# Substitutions at a nanobody interface with a Flavobacteriia signal transducing protein

The target is a signal transducing protein from Flavobacteriia, or possibly one domain of it.

Target sequence: MKKEHENLKFVTLETFSNLWTAEVVKNRLMEEGIRAHIANPYVNYSFGPTVLEGFRLQVEQDQFLKALNIYKNTLQD

Starting nanobody, numbered sequentially along the chain: QLQLVESGGGLVQAGGSMRLSCAASRNIDYYLLGWHRQAPGKQRELVAKIGSVLAEYADSVKGRFTISRDNTKNTVYLQMNSLKVEDTAVYYCAARDYNTDEDYWGQGTQVTVSS

The two are predicted to dock like this:
Amino acid sequence: MKKEHENLKFVTLETFSNLWTAEVVKNRLMEEGIRAHIANPYVNYSFGPTVLEGFRLQVEQDQFLKALNIYKNTLQD
Amino acid sequence: QLQLVESGGGLVQAGGSMRLSCAASRNIDYYLLGWHRQAPGKQRELVAKIGSVLAEYADSVKGRFTISRDNTKNTVYLQMNSLKVEDTAVYYCAARDYNTDEDYWGQGTQVTVSS
């Protein structure tokens, strides 16, 4: 890909309460050629006063639908 | 700006079922979606939230309520089974934009559970 690809926009595929689970899914995605990373935990006051949103697993925007399909199959296990 | 419109509320007998819908004005692929409720004189509380796949529920509704989303219809649902009088509240659809961390709320729909 070109110079434009190096400024890729990442979007959140899912949030996890557990880093271990996020890492397992991330690794599965990367095995299938998805560019993915995990962002630090967030606190989400709008969805509850003390609810931690968790670890955001992010993927390249143009791979979102492919990543979602891989992710869904992973959870069926 | 994302707009959310709830529907499906009304009166139901205890033990009954009801399905709420929330239509979004645009694509919801990248949003955390949820349902909150507020009973008279109480604070608004989270009922259920759903990311792309994973759903989480308040303890008081686990096993009775199911949240789901249909991104092709830009719609989120709340299936409520085995309703109790204490489930009586105004139910609000909510969405969080993961990119901006901005939250959007619907106007609410009344659910009344009679004994």

Every structure and effect described here comes from computational prediction, not from measurement.

## The CDR loops and the target's Phe47 region

Step 1 applies L32R+S52Y+A94Y to the starting design, which serves as the reference. Binder Leu32 (CDR1) and Ala94 (CDR3) rest against target Phe47, while binder Ser52 (CDR2) hydrogen-bonds to target Leu13 and Glu14. The combination is predicted to be deleterious and is dropped. No reliable pose emerges, but a charge and a bulky ring may suit the nonpolar surroundings of Phe47 poorly.

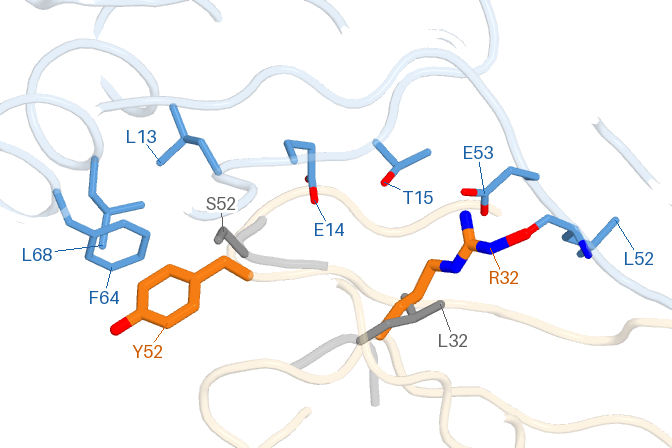
S52Y and L32R near target Leu13, Glu14 and Leu52, with old side chains in gray, new ones in orange and target residues in blue. Dashes in these pictures mark polar contacts in a single prediction; the text follows the consensus of the predictions, so the two can differ.

Step 2 tests L32N+L33I+D101E. Binder Leu32 contacts target Phe47, Leu33 only grazes it, and binder Asp101 forms a salt bridge with target Arg56. These substitutions are predicted to impair binding. The complex is too uncertain to show whether lost nonpolar contact or a longer acidic side chain matters.

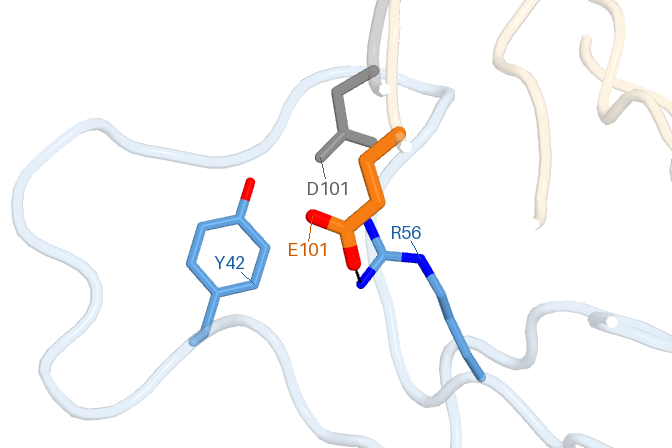
D101E beside target Tyr42 and Arg56.

Step 3 makes the single CDR3 substitution R96H. Binder Arg96 hydrogen-bonds to target Asn44, lies against Phe47 and sits near the like charge of target Arg56. The change is predicted to be beneficial, and this design becomes the reference. His96 meets target Tyr45 and Phe47, although binder Tyr98 loses its packing against target Thr15. A mostly neutral histidine probably relieves the repulsion from Arg56 while offering a compact ring to aromatic neighbours.

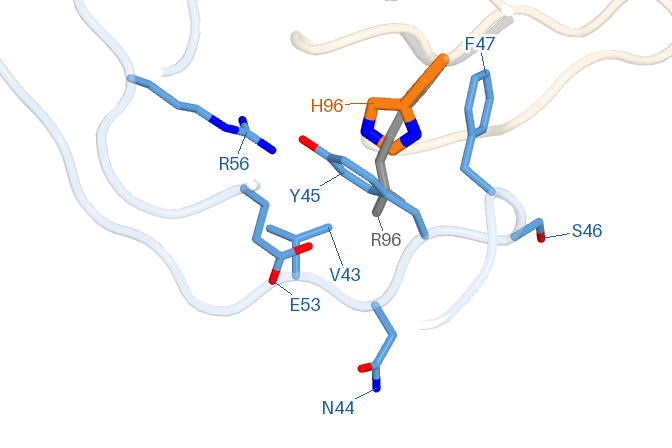
R96H among target Asn44, Tyr45, Phe47 and Arg56.

## CDR2 and the target strand around Glu14

Step 4 introduces G51T, where the binder's glycine makes only glancing contact with target Glu14. It is predicted to be strongly deleterious. The binder can no longer be placed with confidence; threonine may crowd the site or disfavor a backbone shape that glycine allows.

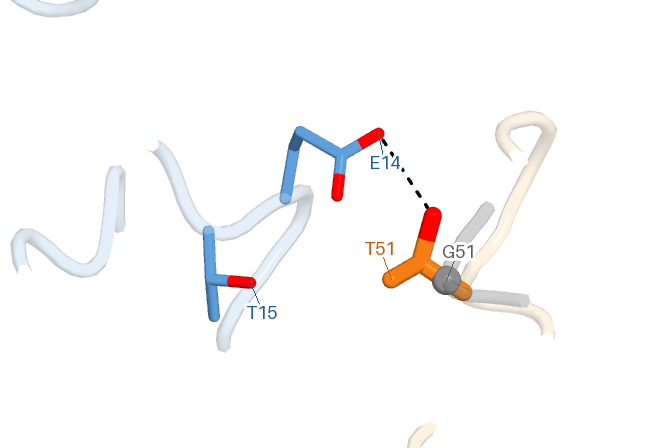
G51T next to target Glu14 and Thr15.

Step 5 combines S52T+V53I+T100V. Binder Ser52 bonds to the backbone of target Leu13, and the main chain of both Ser52 and Val53 bonds to target Glu14. Val53 also sits against target helix residues Tyr71, Lys72 and Leu75, whereas binder Thr100 has no stable contact. The set is predicted to impair binding. The hydrogen bonds persist and both new CDR2 side chains reach target Leu68, but Ile53 leaves Leu75 and binder Asp29 leaves target Phe64. The added bulk may unsettle an already close fit.

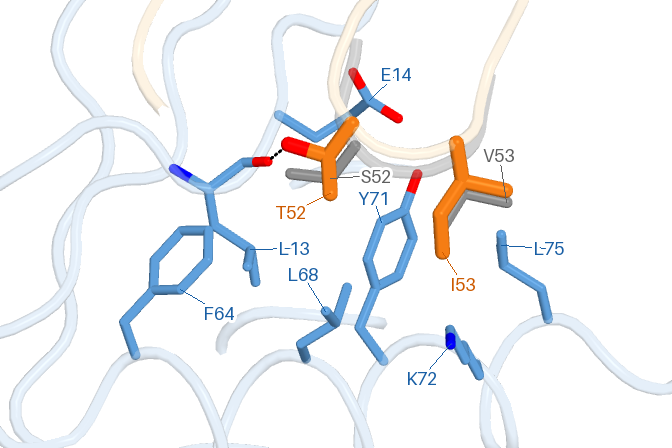
V53I and S52T with target Glu14, Leu68, Tyr71, Lys72 and Leu75.

In step 6, L54S replaces a binder leucine that lies over target Glu14 and Phe16 and bonds to Glu14 through its backbone. Binding is predicted to be severely impaired. No dependable structure results, but serine is plausibly too small and polar to cover the Phe16 ring.

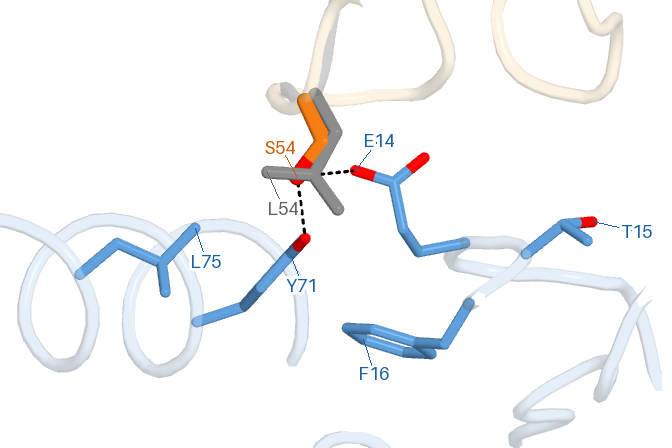
L54S near target Glu14, Phe16 and Leu75.

Step 7 tests V53G+H96R+Y98F. Binder Val53 touches the target helix and His96 touches target Tyr45 and Phe47, while binder Tyr98 contacts target Thr12 and Arg56 and hydrogen-bonds to Thr15. The predicted effect is strongly deleterious, and the pose is unresolved. Restoring arginine undoes the gain of step 3, and removing the valine side chain and tyrosine hydroxyl may add to the cost.

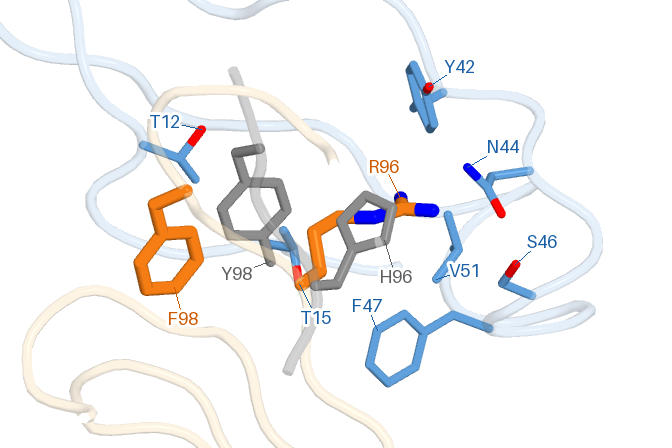
Y98F and H96R with target Thr12, Thr15, Asn44 and Phe47.

## Packing across CDR1, CDR2 and CDR3

Step 8 makes D29V+H96L+N99W. Binder Asp29 lies against target Phe64, His96 against target Tyr45 and Phe47, and Asn99 just brushes target Lys9 and Phe10. Together the substitutions are predicted to be deleterious. Val29 keeps Phe64, Leu96 touches target Asn44 and Phe47, and Trp99 gains a backbone bond to Lys9 and packing with target Val11 and Gln61. However, binder Tyr30 loses its packing with those same residues and Tyr98 loses its bond to target Thr15, so the new contacts may simply displace useful ones.

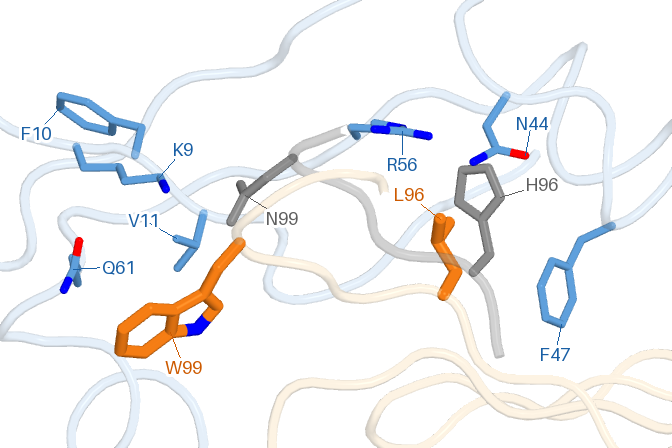
H96L and N99W with target Lys9, Val11, Asn44, Phe47 and Gln61.

Step 9 applies Y30L+S52T+V53I. Binder Tyr30 spans target Val11, Gln61 and Phe64, while Ser52 and Val53 hold the target strand and helix. This variant is predicted to impair binding. The CDR2 contacts survive and binder Glu56 gains a hydrogen bond to target Ser17, but Leu30 reaches only Phe64. Binder Asp29 also leaves Phe64, and Tyr98 loses its backbone bond to target Arg56. Thinner CDR1 packing may contribute, although the CDR2 pair shared with step 5 is equally suspect.

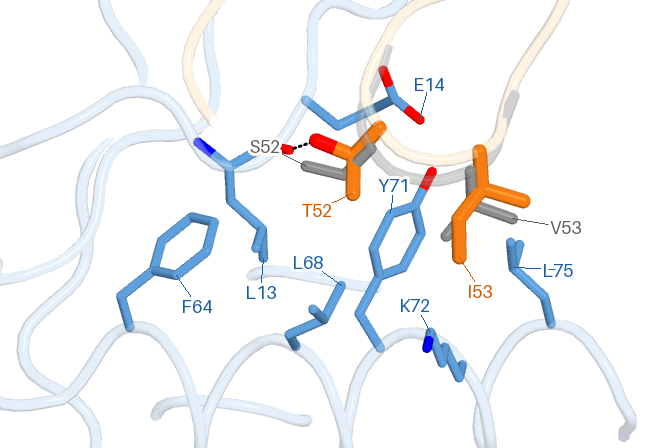
V53I and S52T beside target Leu13, Glu14, Tyr71 and Leu75.

Step 10 combines L54Y+H96W+Y98N. The old binder residues contact target Glu14 and Phe16, Tyr45 and Phe47, and Thr12, Thr15 and Arg56, respectively. A deleterious effect is predicted. The binder shifts: Tyr54 loses Phe16, Trp96 moves to target Val51 and Leu52, and Asn98 keeps the hydrogen bonds but no longer packs against Arg56. The larger rings may fit their sites poorly, and asparagine offers less surface than tyrosine.

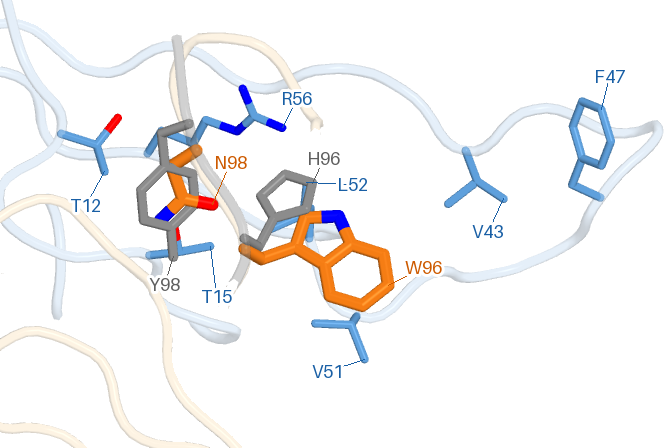
Y98N and H96W among target Thr12, Thr15, Val51, Leu52 and Arg56.

Step 11 tests L32V+S52T+L54I at binder positions that engage target Phe47, Leu13 and Glu14, and Glu14 and Phe16, respectively. The set is predicted to impair binding sharply, leaving no trustworthy pose. Each new residue branches at its beta carbon, so these seemingly conservative changes may put too much bulk beside the backbone.

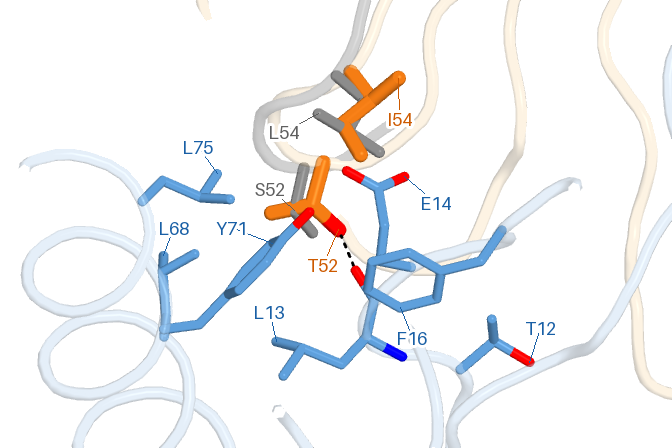
S52T and L54I near target Leu13, Glu14 and Phe16.

In step 12, Y30F removes the hydroxyl from a binder tyrosine that touches target Val11, Gln61 and Phe64 and hydrogen-bonds to Gln61. The substitution is predicted to be neutral, and the R96H design remains the reference. Phe30 retains the packing without the hydrogen bond, and binder Lys49 gains contact with target Val51. The ring appears to matter more here than the hydroxyl.

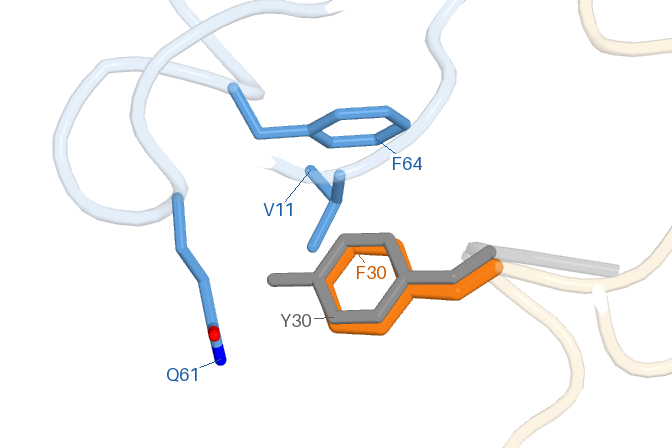
Y30F with target Val11, Gln61 and Phe64.

## CDR2 between the target strand and helix

Step 13 examines S52T alone, at the binder serine that bonds to target Leu13 and Glu14. It is predicted to be deleterious. No contacts can be assigned reliably, but branching close to a hydrogen-bonded backbone may be unfavorable. This substitution could account for part of the losses in steps 5, 9 and 11.

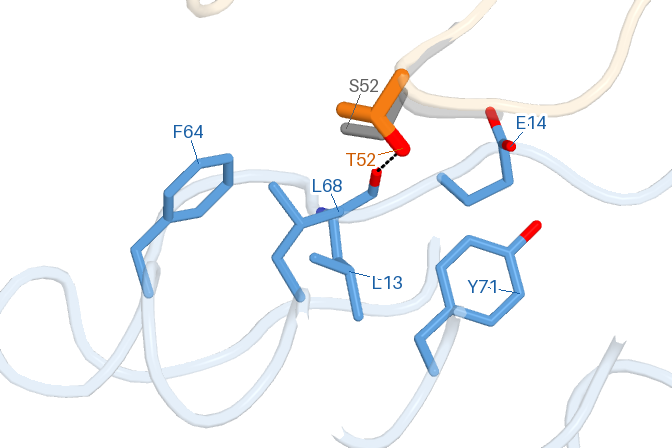
S52T beside target Leu13, Glu14, Phe64 and Leu68.

Step 14 isolates V53G, removing the binder side chain that meets target Tyr71, Lys72 and Leu75. The change is predicted to impair binding, and the pose becomes uncertain. Glycine presumably gives up the helix contact and loosens the loop. The loss is milder than in step 7, suggesting that the other substitutions there also carry a cost.

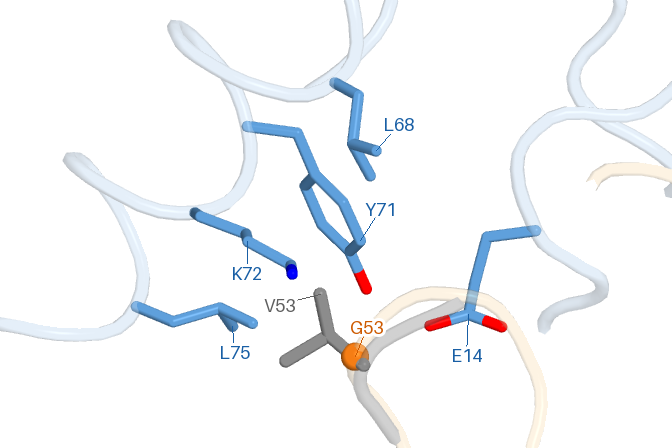
V53G facing target Tyr71, Lys72 and Leu75.

Step 15 makes G34R+S52F+A95S. Binder Gly34 and Ala95 lie at the fringe of target Phe47, and Ser52 bonds to target Leu13 and Glu14. The combination is predicted to be deleterious. Without a credible pose the cause is unclear, although an arginine may be hard to accommodate in a glycine's space.

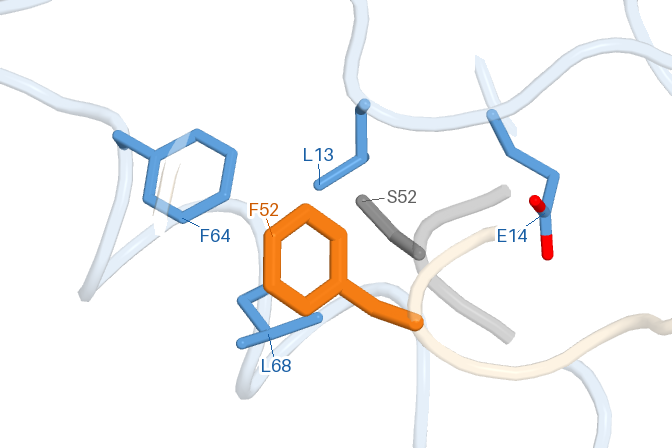
S52F near target Leu13, Glu14, Phe64 and Leu68.

Step 16 makes Y31M+S52F+N99D. Binder Tyr31 has no persistent target contact, Ser52 bonds to target Leu13 and Glu14, and Asn99 skims target Lys9 and Phe10. The combination is predicted to improve binding greatly and becomes the reference. Phe52 gives up the bond to Leu13 but packs against it and target Phe64, keeping the backbone bond to Glu14. Neither Met31 nor Asp99 engages the target steadily.

The pose also shifts. Binder Leu32 now meets target Thr15 and Leu52, and binder His36 bonds to the backbone of target Val51. Binder Asp29 leaves Phe64, and Tyr30 leaves target Val11 and Gln61. Filling a nonpolar patch with Phe52 is a plausible explanation, but no variant isolates it, and step 15 shows that its presence does not guarantee a predicted gain.

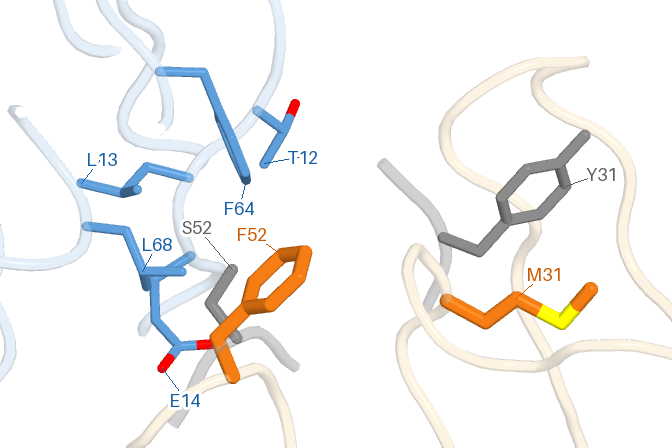
S52F and Y31M with target Thr12, Leu13, Glu14 and Phe64.

## CDR3 and target Arg56

Step 17 tests V53L+Y98L+D103T. Binder Val53 rests on the target helix, Tyr98 engages target Thr12, Thr15 and Arg56, and Asp103 touches target Thr50 and Val51. The set is predicted to be strongly deleterious. Leu53 loses target Leu75, Leu98 keeps only Thr12, and Thr103 has no stable partner. Binder His36 and Lys49 lose their bonds to target Val51 and Ser17, and binder His96 stops packing against Arg56. The penalty probably reflects this widespread loosening.

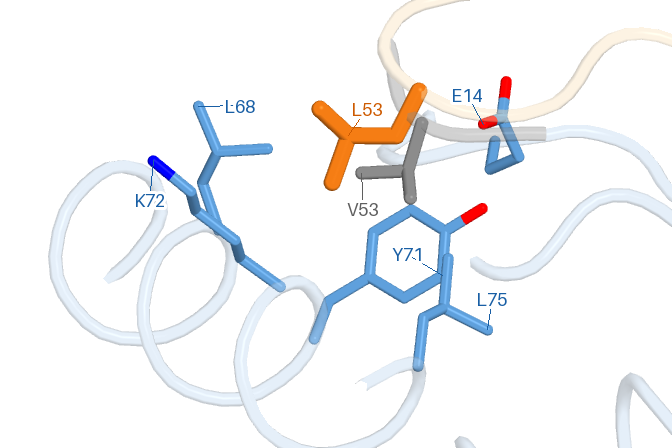
V53L beside target Tyr71, Lys72 and Leu75.

In step 18, D101Y replaces the binder aspartate that forms the salt bridge with target Arg56. Binding is predicted to be impaired. Tyr101 makes only marginal contact with Arg56, and binder Tyr98 also loses its packing there. The charge pair likely contributes directly and may hold the arginine in place for its neighbours.

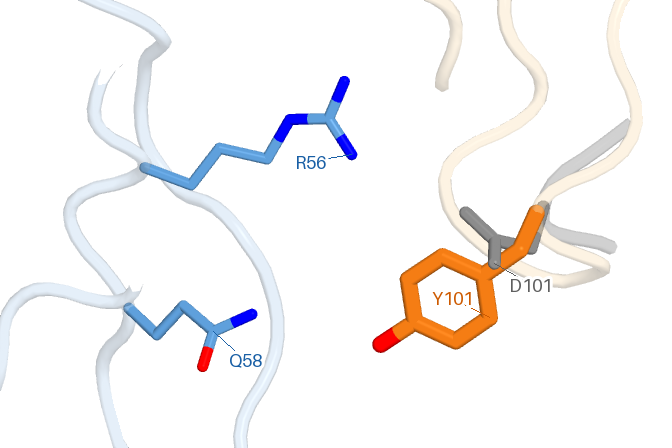
D101Y near target Arg56 and Gln58.

Step 19 applies L32I+F52S+Y98W. Binder Leu32 contacts target Thr15 and Leu52, Phe52 covers target Leu13 and Phe64, and Tyr98 engages target Thr12, Thr15 and Arg56. A strongly deleterious effect is predicted. The binder moves, Ile32 disengages, and Ser52 trades the packing for its former bond to Leu13. Trp98 spreads along target Thr12 to Glu14 and binder Tyr30 regains target Val11 and Gln61, but binder His36 and Lys49 lose their hydrogen bonds to the target. The substitutions seem to undo much of the arrangement reached in step 16.

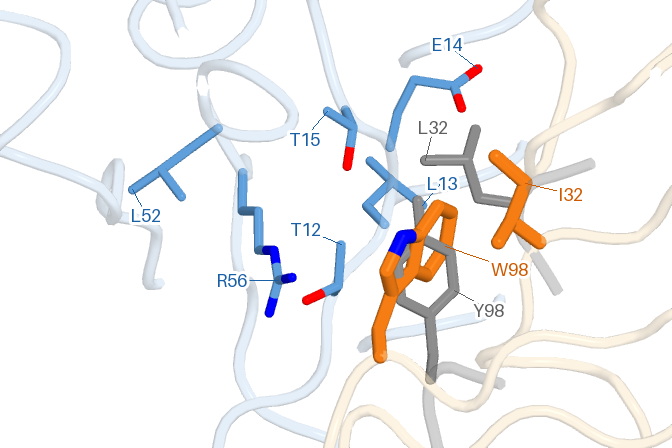
Y98W and L32I with target Thr12, Thr15, Leu52 and Arg56.

## The interface as a whole

The best design is the reference from step 16, carrying Y31M+S52F+R96H+N99D. It is predicted to bind far better than the starting nanobody, with moderate confidence in the modelled interface.

Final sequence: QLQLVESGGGLVQAGGSMRLSCAASRNIDYMLLGWHRQAPGKQRELVAKIGFVLAEYADSVKGRFTISRDNTKNTVYLQMNSLKVEDTAVYYCAAHDYDTDEDYWGQGTQVTVSS

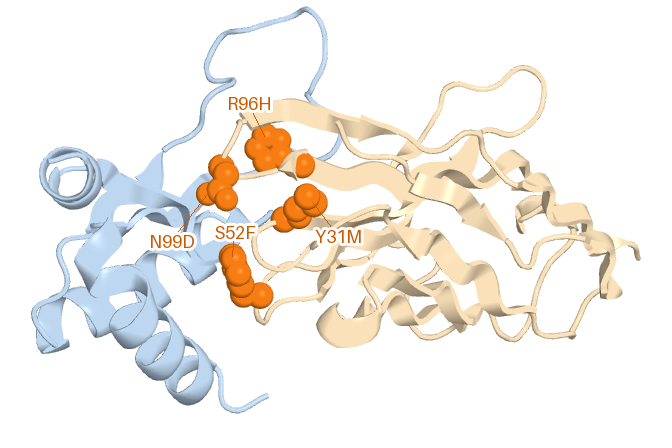
The final complex, with the target in pale blue, the binder in pale orange and side chains that differ from the start as orange spheres.

The predictions favor a CDR2 whose backbone bonds to target Glu14 and whose nonpolar side chains cover the surrounding surface: binder Phe52 on target Leu13 and Phe64, Val53 on the target helix, and Leu54 on target Phe16. The gain with Phe52 is seen only alongside Met31 and Asp99. Around target Arg56, they favor histidine at binder position 96, tyrosine at 98 and aspartate at 101. Supporting contacts come from an aromatic ring at binder position 30, Leu32 against target Thr15 and Leu52, and the binder's polar His36, Lys49 and Glu56, which bond to target loops. Binder Ala94, Asp103 and Trp105 gather around target Val51.

Single substitutions argue against threonine at binder positions 51 and 52, glycine at 53, serine at 54, arginine at 96 and loss of the acidic residue at 101. Replacing binder Leu32 or Tyr98 and enlarging Val53 are disfavored only in combinations, so that evidence is weaker. Overall, the predictions favor closely fitted nonpolar side chains in CDR2 and complementary charge near target Arg56.